A minibinder against Bendigovirus endonuclease VII

The starting design is a helical minibinder of 68 residues that lies against endonuclease VII from an unclassified Bendigovirus, mainly through its second and third helices. The target sequence may be only one domain of the protein. All structures and binding changes here are computed from modelled interfaces, and none is measured.

Target: MGGTWVHRLTDVDTDTKTAICAQCGPVDVKVARNKSPRCMEAVRAEYLVRERPPGHRWPKQEYTPDVWRKQAYGMEAGEFDMMRKRQRNRCAICKRRRKLFVDHDHKTGKVRGLLCHHCNTGIGMLEDSPIYMRRAITYVKKHRCQGDES

Starting design: MDPREAVEEMSPDTREIFEEFFYGHIGDHNPALARMLIDLLADEFGLTEEEAERLYEALSYYYRHELQ

The two are predicted to dock like this:
Amino acid sequence: MGGTWVHRLTDVDTDTKTAICAQCGPVDVKVARNKSPRCMEAVRAEYLVRERPPGHRWPKQEYTPDVWRKQAYGMEAGEFDMMRKRQRNRCAICKRRRKLFVDHDHKTGKVRGLLCHHCNTGIGMLEDSPIYMRRAITYVKKHRCQGDES
Amino acid sequence: MDPREAVEEMSPDTREIFEEFFYGHIGDHNPALARMLIDLLADEFGLTEEEAERLYEALSYYYRHELQ
């Protein structure tokens, strides 16, 4: 699986962090500061051939994102991608196309949906409290009168 | 271990798991899930439980401050 030359990207979407790889088809991309986006499959291939520091070893069980999500939330393999497709890569709150993260109810452990980083952070800062969120709506409306004649 | 070095040395799959965990603020409310990630660090880097716990705390700080 050679280096980055065979993994040329088109249709790079930095909002969702996805692209089309000439080698792999649709892929996630690695984005780093001051560097061009890279095909994640190429990054994985490079990881498998790296020299490892002393003491580093493979985990006893491979921990893929799907395996972790099954253990953490009870999500089956492929369910994250199905949810992302169902949401059309859009955050369930702001509806913008973004890279999405699993959101779950801290008390029940159930997955609620997929959110972008900003919306997930925002509801978490309001302690997932519908009461605080309702009060925040009221506060903003009380102090913002521009733009709405009604 | 330096958290920046750890991020560069972890597998891409482990990195995606940690991004979901920290960007999604899961660890603030889920000690069982935090323990799972600590165990993953111990396995991946060959660390004792104590060493993995210290690395986890360093990564928590890194994601909180390096990405703001």
């Amino acid at each position: 699986m050679g280096g980055t030359w065979v993994h040329r990207l088109t249709d790079v979407d930095t909002d969702t962090k996805t692209a089309i790889c000439a080698q792999c088809g649709p892929v996630d991309v690695k984005v780093a500061r001051n560097k061009s986006p890279r095909c994640m499959e190429a990054v994985r291939a490079e990881y498998l051939v790296r020299e490892r520091p002393p003491g580093h070893r493979w985990p006893k069980q491979e921990y893929t994102p799907d395996v972790w999500r099954k253990q953490a939330y009870g999500m089956e393999a492929g369910e994250f991608d199905m949810m992302r497709k169902r949401q059309r890569n859009r955050c369930a709150i702001c509806k913008r196309r973004r890279k999405l993260f699993v959101d779950h109810d801290h008390k029940t452990g159930k997955v609620r949906g997929l959110l972008c980083h900003h919306c997930n952070t925002g509801i978490g800062m309001l302690e997932d409290s519908p009461i605080y969120m309702r009060r925040a709506i009221t506060y903003v409306k009380k102090h913002r009168c521009q733009g709405d004649e009604s | 271990m330096d958290p920046r070095e750890a991020v560069e040395e972890m597998s891409p799959d482990t990195r995606e798991i940690f991004e979901e965990f920290f960007y999604g603020h899961i660890g603030d409310h889920n000690p069982a899930l935090a323990r799972m990630l600590i165990d993953l660090l111990a396995d991946e880097f060959g660390l004792t439980e104590e060493e993995a716990e210290r690395l986890y705390e360093a990564l928590s700080y890194y994601y909180r401050h390096e990405l703001q």

On the binder's second helix, D13, E19 and E20 form salt bridges with target R44, K99 and R69, respectively, and E16 also pairs with R69. Binder I17 and F21, joined by L37 from the third helix, rest against target W68. The loop between these helices reaches target H104, H106 and T121.

Trial 1 makes I17V and Y23F, and the variant's grip on the target is predicted to loosen. In the binder's second helix, I17 touches target Y63, P65 and W68, whereas the shorter valine reaches only W68. Phenylalanine keeps the tyrosine's contacts with target F101 and H117. Lost packing at position 17 is a plausible cause, though the mutations are not separated. The starting design remains the running best.

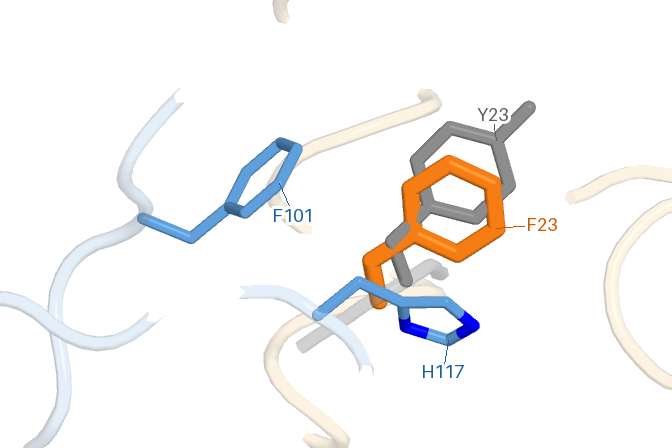
Y23F beside target F101 and H117, with the old side chain gray, the new one orange and target residues blue. In every panel, a dashed line is a polar contact in that particular model; a bond that most other predictions lack is treated as absent in the text.

When it comes to R15E, in trial 2, predicted binding gets better. The arginine on the binder's second helix sits near target K30, positive against positive. Glutamate turns that likely repulsion into a salt bridge. Binder E8 also gains salt bridges with target K35 and R38, and the backbone of binder V7 hydrogen-bonds to K30. R15E is carried forward.

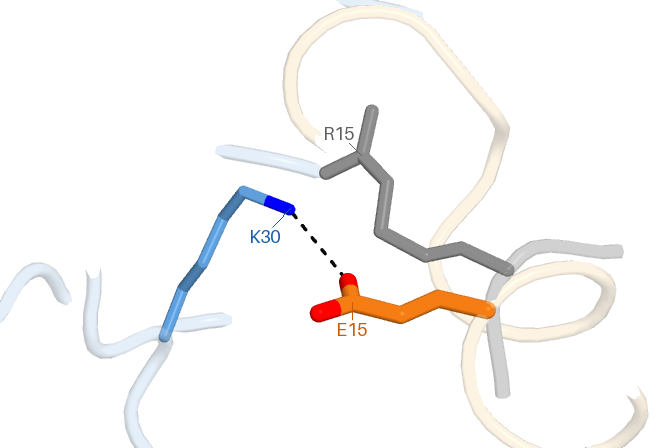
R15E with target K30.

In trial 3, it would seem that P12T with G24S leaves predicted affinity far lower. The binder adopts a different pose. P12, early in its second helix, lies against target M40 and R44, while threonine meets V31 and A32 instead. Position 24 makes only glancing contact before and after. The rigid proline may help set the original pose, but neither mutation is tested alone.

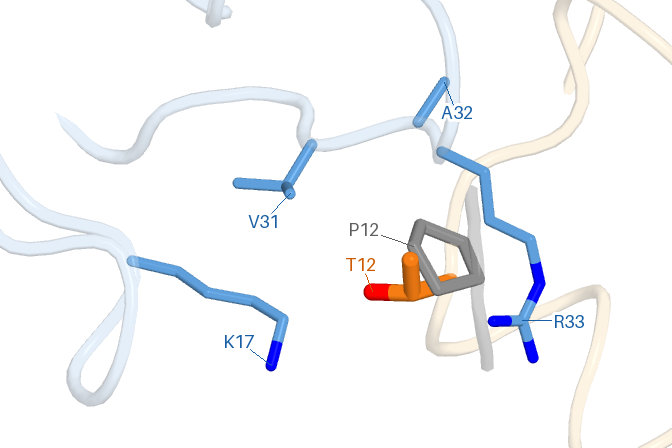
P12T, with the old binder laid onto the new pose, and target K17, V31, A32 and R33.

Bearing M10L, the binder of trial 4 is expected to bind less strongly. Both side chains, in the loop before the second helix, only graze target Y47, so direct contacts explain little. Elsewhere, binder V7, E8 and E20 lose their links to target K30, R38 and Y73, respectively. Methionine may help position this part of the binder.

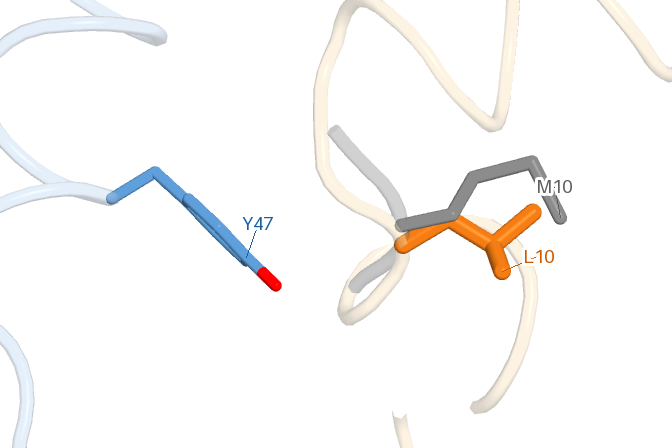
M10L near target Y47.

The L67V variant of trial 5 has an estimated affinity close to that of the running best. This leucine, in the binder's tail, just brushes target H117, and valine makes no lasting contact. There seems to be little to lose here, and the mutation is not kept.

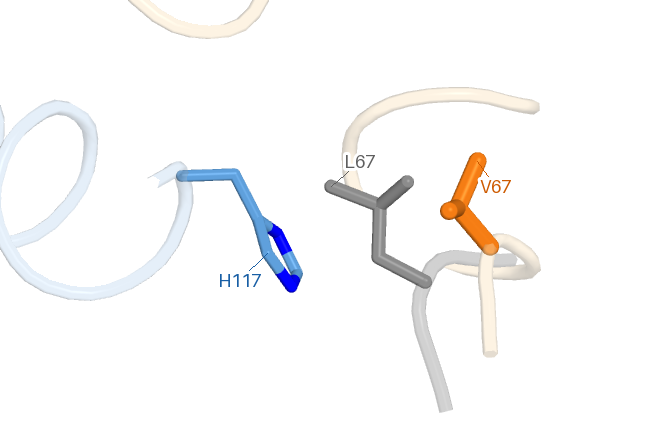
L67V near target H117.

With L37K, in trial 6, the modelled grip loosens. Leucine on the binder's third helix lies against target W68, while lysine finds no stable partner. A flexible, charged side chain is probably a poor substitute for a hydrophobic one beside this large aromatic ring.

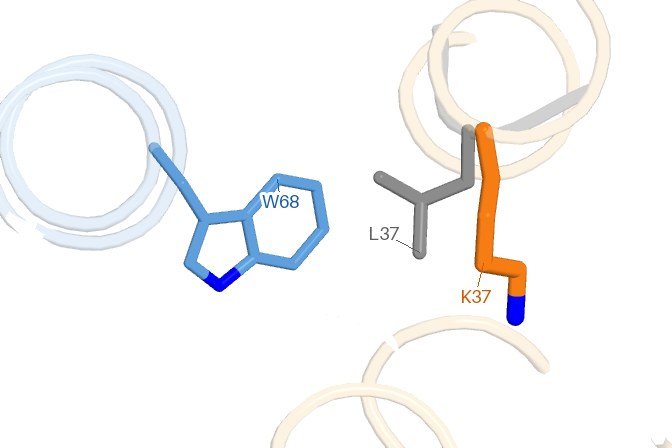
L37K beside target W68.

As for E66L, in trial 7, predicted binding stays about where it is. Leucine removes the salt bridge between the binder's fourth helix and target R33. The links from binder V7 to target K30 and from binder E8 to target R38 also go, suggesting that none of these is essential. The running best is unchanged.

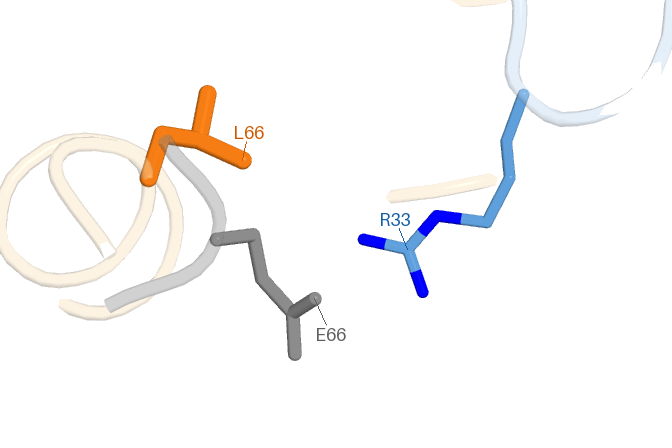
E66L near target R33.

Trial 8 combines E15D and E16N, which appear to leave computed affinity lower. Aspartate preserves the salt bridge to target K30. Neutral asparagine, however, gives up both the salt bridge to target R69 and the contact with P65, and only skims M40 and K99. Position 16 is therefore the likelier source of the loss.

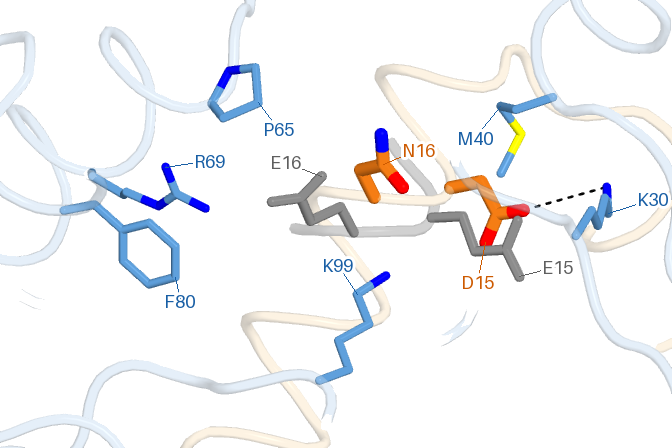
E16N and E15D with target K30, M40, P65, R69 and K99.

Carrying E8R and E16F, the binder of trial 9 is predicted to bind far less strongly. Arginine on the first helix loses the glutamate's salt bridges to target K35 and R38 and brings positive charge to a positive patch. Phenylalanine still touches target P65 but cannot pair with R69. Either mutation, or both, could be responsible.

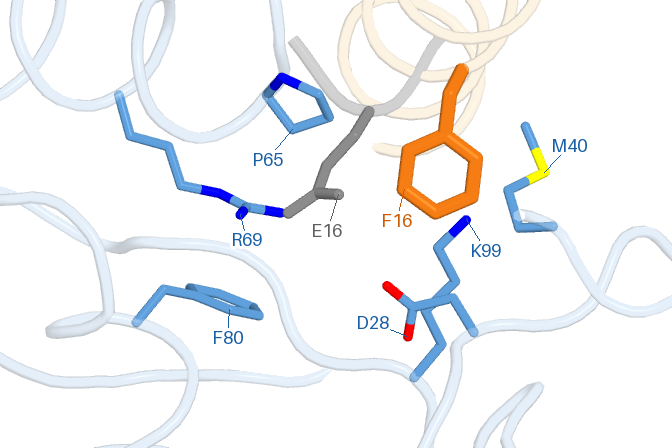
E16F with target P65, R69 and K99 among its neighbors.

For E15Q, I26N and M36I together, in trial 10, affinity is estimated to be near that of the running best. Glutamine loses the salt bridge to target K30. In the binder's central loop, asparagine gives up the isoleucine's contacts with target W68, Y73 and H104 and just grazes H106. On the third helix, position 36 moves from target Q71 to Y63 and W68. This new packing may offset the losses. None of the mutations is kept.

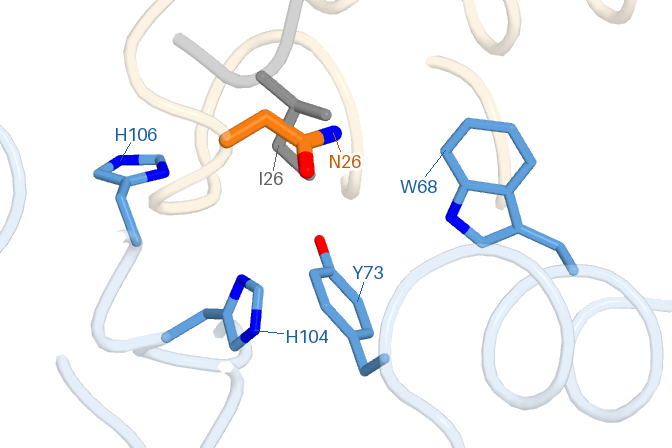
I26N with target W68, Y73, H104 and H106.

Under E15A, E16N and E44T, in trial 11, the predicted grip loosens greatly. Alanine loses the salt bridge to target K30, and asparagine exchanges target P65 and R69 for a hydrogen bond to K99. On the binder's third helix, threonine drops the glutamate's hydrogen bond to target Y47, and its backbone bonds to R57 instead of H56. Losing three acids against a basic surface may explain the fall, though their shares are unknown.

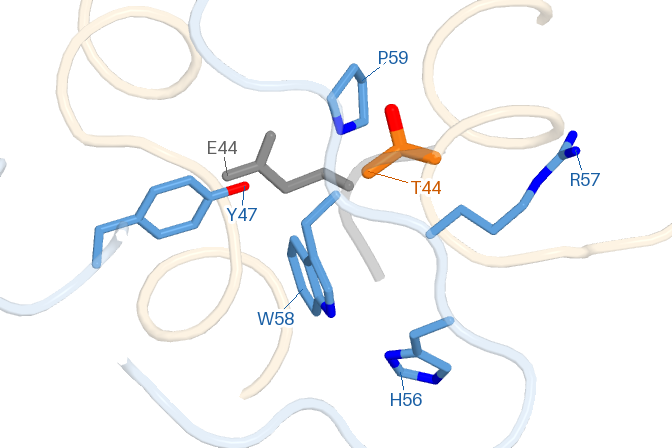
E44T with target Y47, H56, R57 and P59.

When it comes to G24S with M36I, in trial 12, modelled binding gets better. Glycine on the binder's second helix hardly reaches the target, whereas serine's hydroxyl can hydrogen-bond, and target Y73 becomes its partner. Isoleucine lies against target Y63, where methionine touches Q71. Binder H25 also gains a hydrogen bond to target T121. Both mutations have appeared in other combinations without a gain, so the credit belongs to the pair, and both are carried forward.

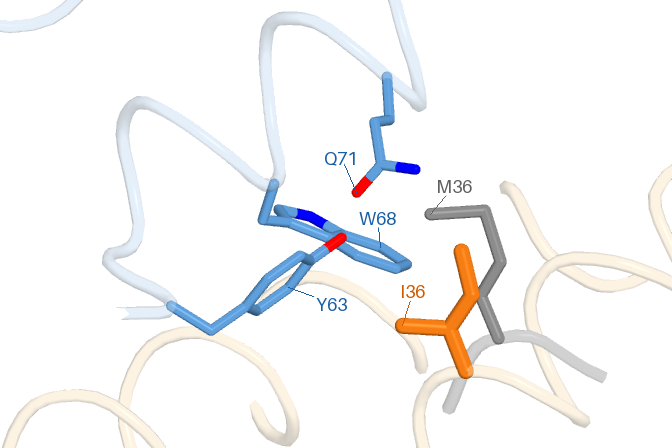
M36I with target Y63, W68 and Q71.

In trial 13, Y23F, H29Q and L67A would seem to leave predicted affinity higher. Phenylalanine again keeps the contacts with target F101 and H117, and position 67 has no lasting contact either way. In the central loop, glutamine retains the histidine's contact with target H106 and adds hydrogen bonds to H104 and the H106 backbone. Binder Q68 also gains a hydrogen bond to target H117. H29Q offers the clearest explanation but is not isolated. All three join the running best.

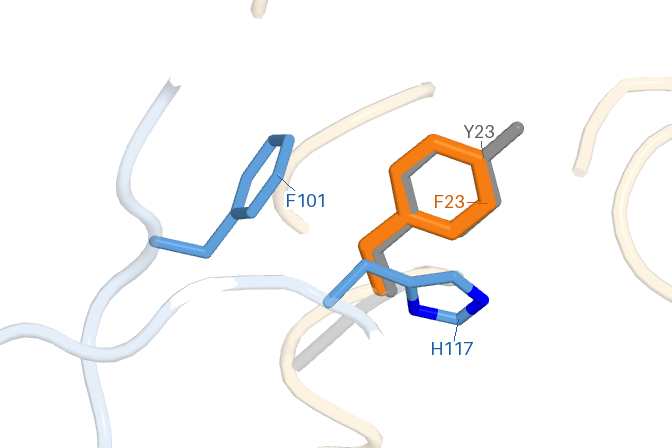
Y23F with target F101 and H117.

Bearing E44Y, the binder of trial 14 is expected to bind far less strongly. Tyrosine keeps the hydrogen bond to target Y47, and adds contact with P59 and a backbone bond to R57, so local contacts do not explain the drop. As with threonine, the negative charge is gone, which may matter near the target's arginines.

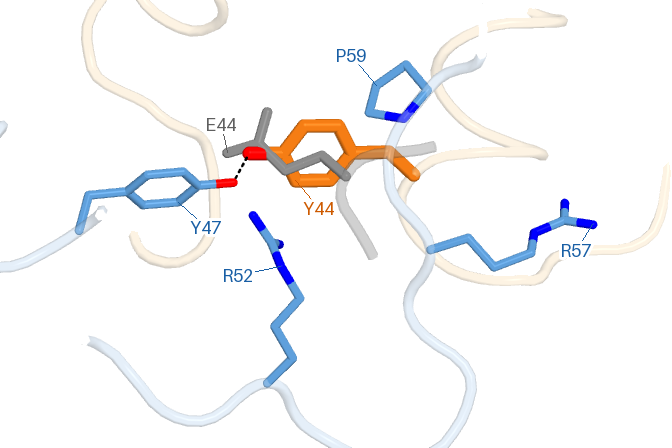
E44Y with target Y47, R52, R57 and P59.

The E9D, D13E and E16D variant of trial 15 has an estimated affinity lower than that of the running best. Every charge is conserved, but reach changes. Binder D9 keeps a backbone hydrogen bond to target R50 while losing the salt bridge. E13 still pairs with target R44, and D16 switches from target R69 to K99. Binder E20 also loses its bond to the backbone of target V102. Side-chain length probably matters as well as charge.

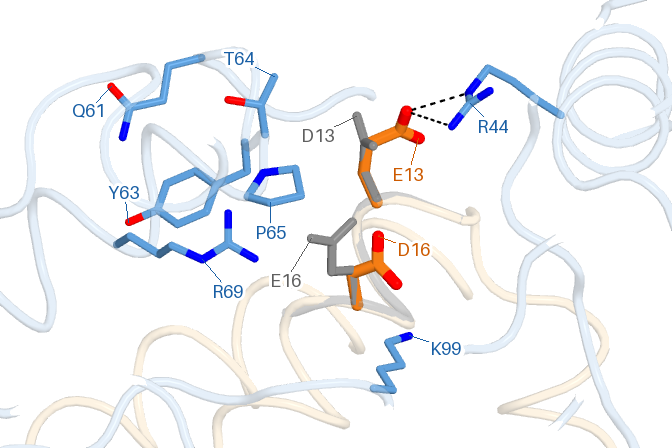
D13E and E16D with target R44, P65, R69 and K99.

With M10S, in trial 16, the computed grip loosens sharply. Serine, like methionine, only brushes target Y47, while the salt bridges from binder E8 to target R38 and from binder E19 to target K17 disappear. Taken with M10L, this suggests that methionine's size and shape support the binder's own structure, although the interface contacts cannot establish that.

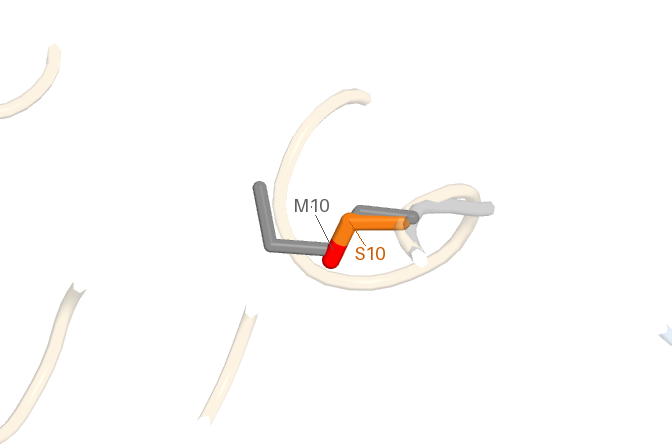
M10S, with no target residue close enough to be drawn.

As for E16D with F23M, in trial 17, predicted binding gets much worse. Aspartate again pairs with target K99 instead of R69. Methionine keeps the contacts with target F101 and H117 and adds a backbone hydrogen bond to H117, but has no flat ring to offer them. Binder E20 loses target V102, and binder H25 its hydrogen bond to target T121. Either mutation could contribute, and neither is kept.

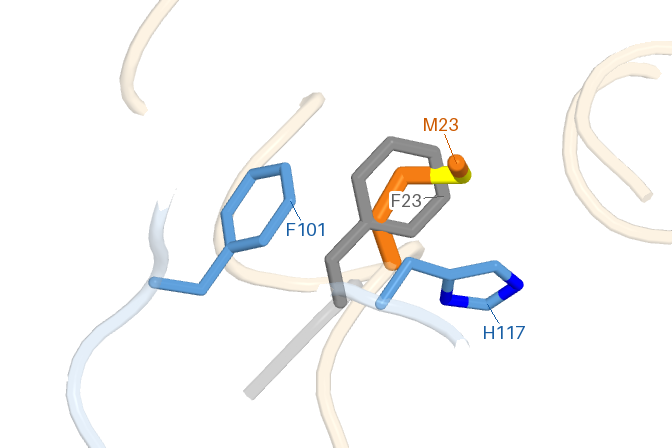
F23M with target F101 and H117.

The best design overall comes from trial 13 and carries R15E, Y23F, G24S, H29Q, M36I and L67A. Its modelled interface is confident, and it is predicted to bind far better than the starting design.

Final design: MDPREAVEEMSPDTEEIFEEFFFSHIGDQNPALARILIDLLADEFGLTEEEAERLYEALSYYYRHEAQ

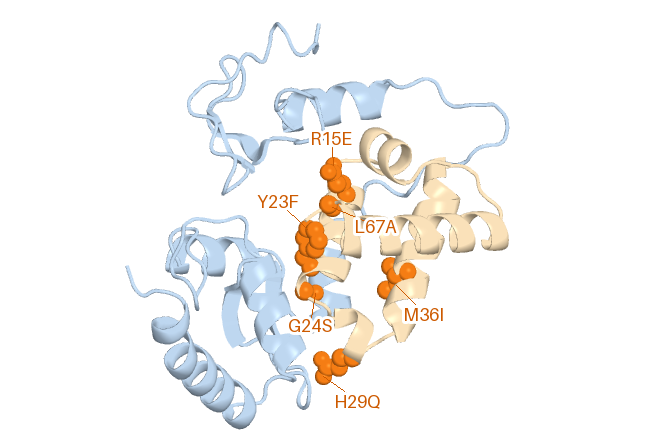
The final complex, with the target pale blue, the binder pale orange and side chains that differ from the start as orange spheres.

Against this target, the predictions favor an acidic face on the binder's first two helices. E15 opposite target K30 is the clearest gain. Binder E8, E9, D13, E19 and E20 meet other lysines and arginines, and every variant that replaces binder E16, the partner of target R69, fares worse, though always with other mutations present.

The predictions also favor hydrophobic side chains at binder positions 17, 21, 36 and 37, around target Y63 and W68, and an aromatic ring at 23, beside target F101 and H117. Binder S24 and Q29 supply hydrogen bonds to target Y73, H104 and H106, although the evidence for each comes from combined mutations.

Binder M10 and E44 are best kept, and probably P12 too, while positions 66 and 67 tolerate the changes tried. The predictions argue against positive charge facing the target's basic patches, lysine beside target W68, and shortening the glutamates that reach its arginines.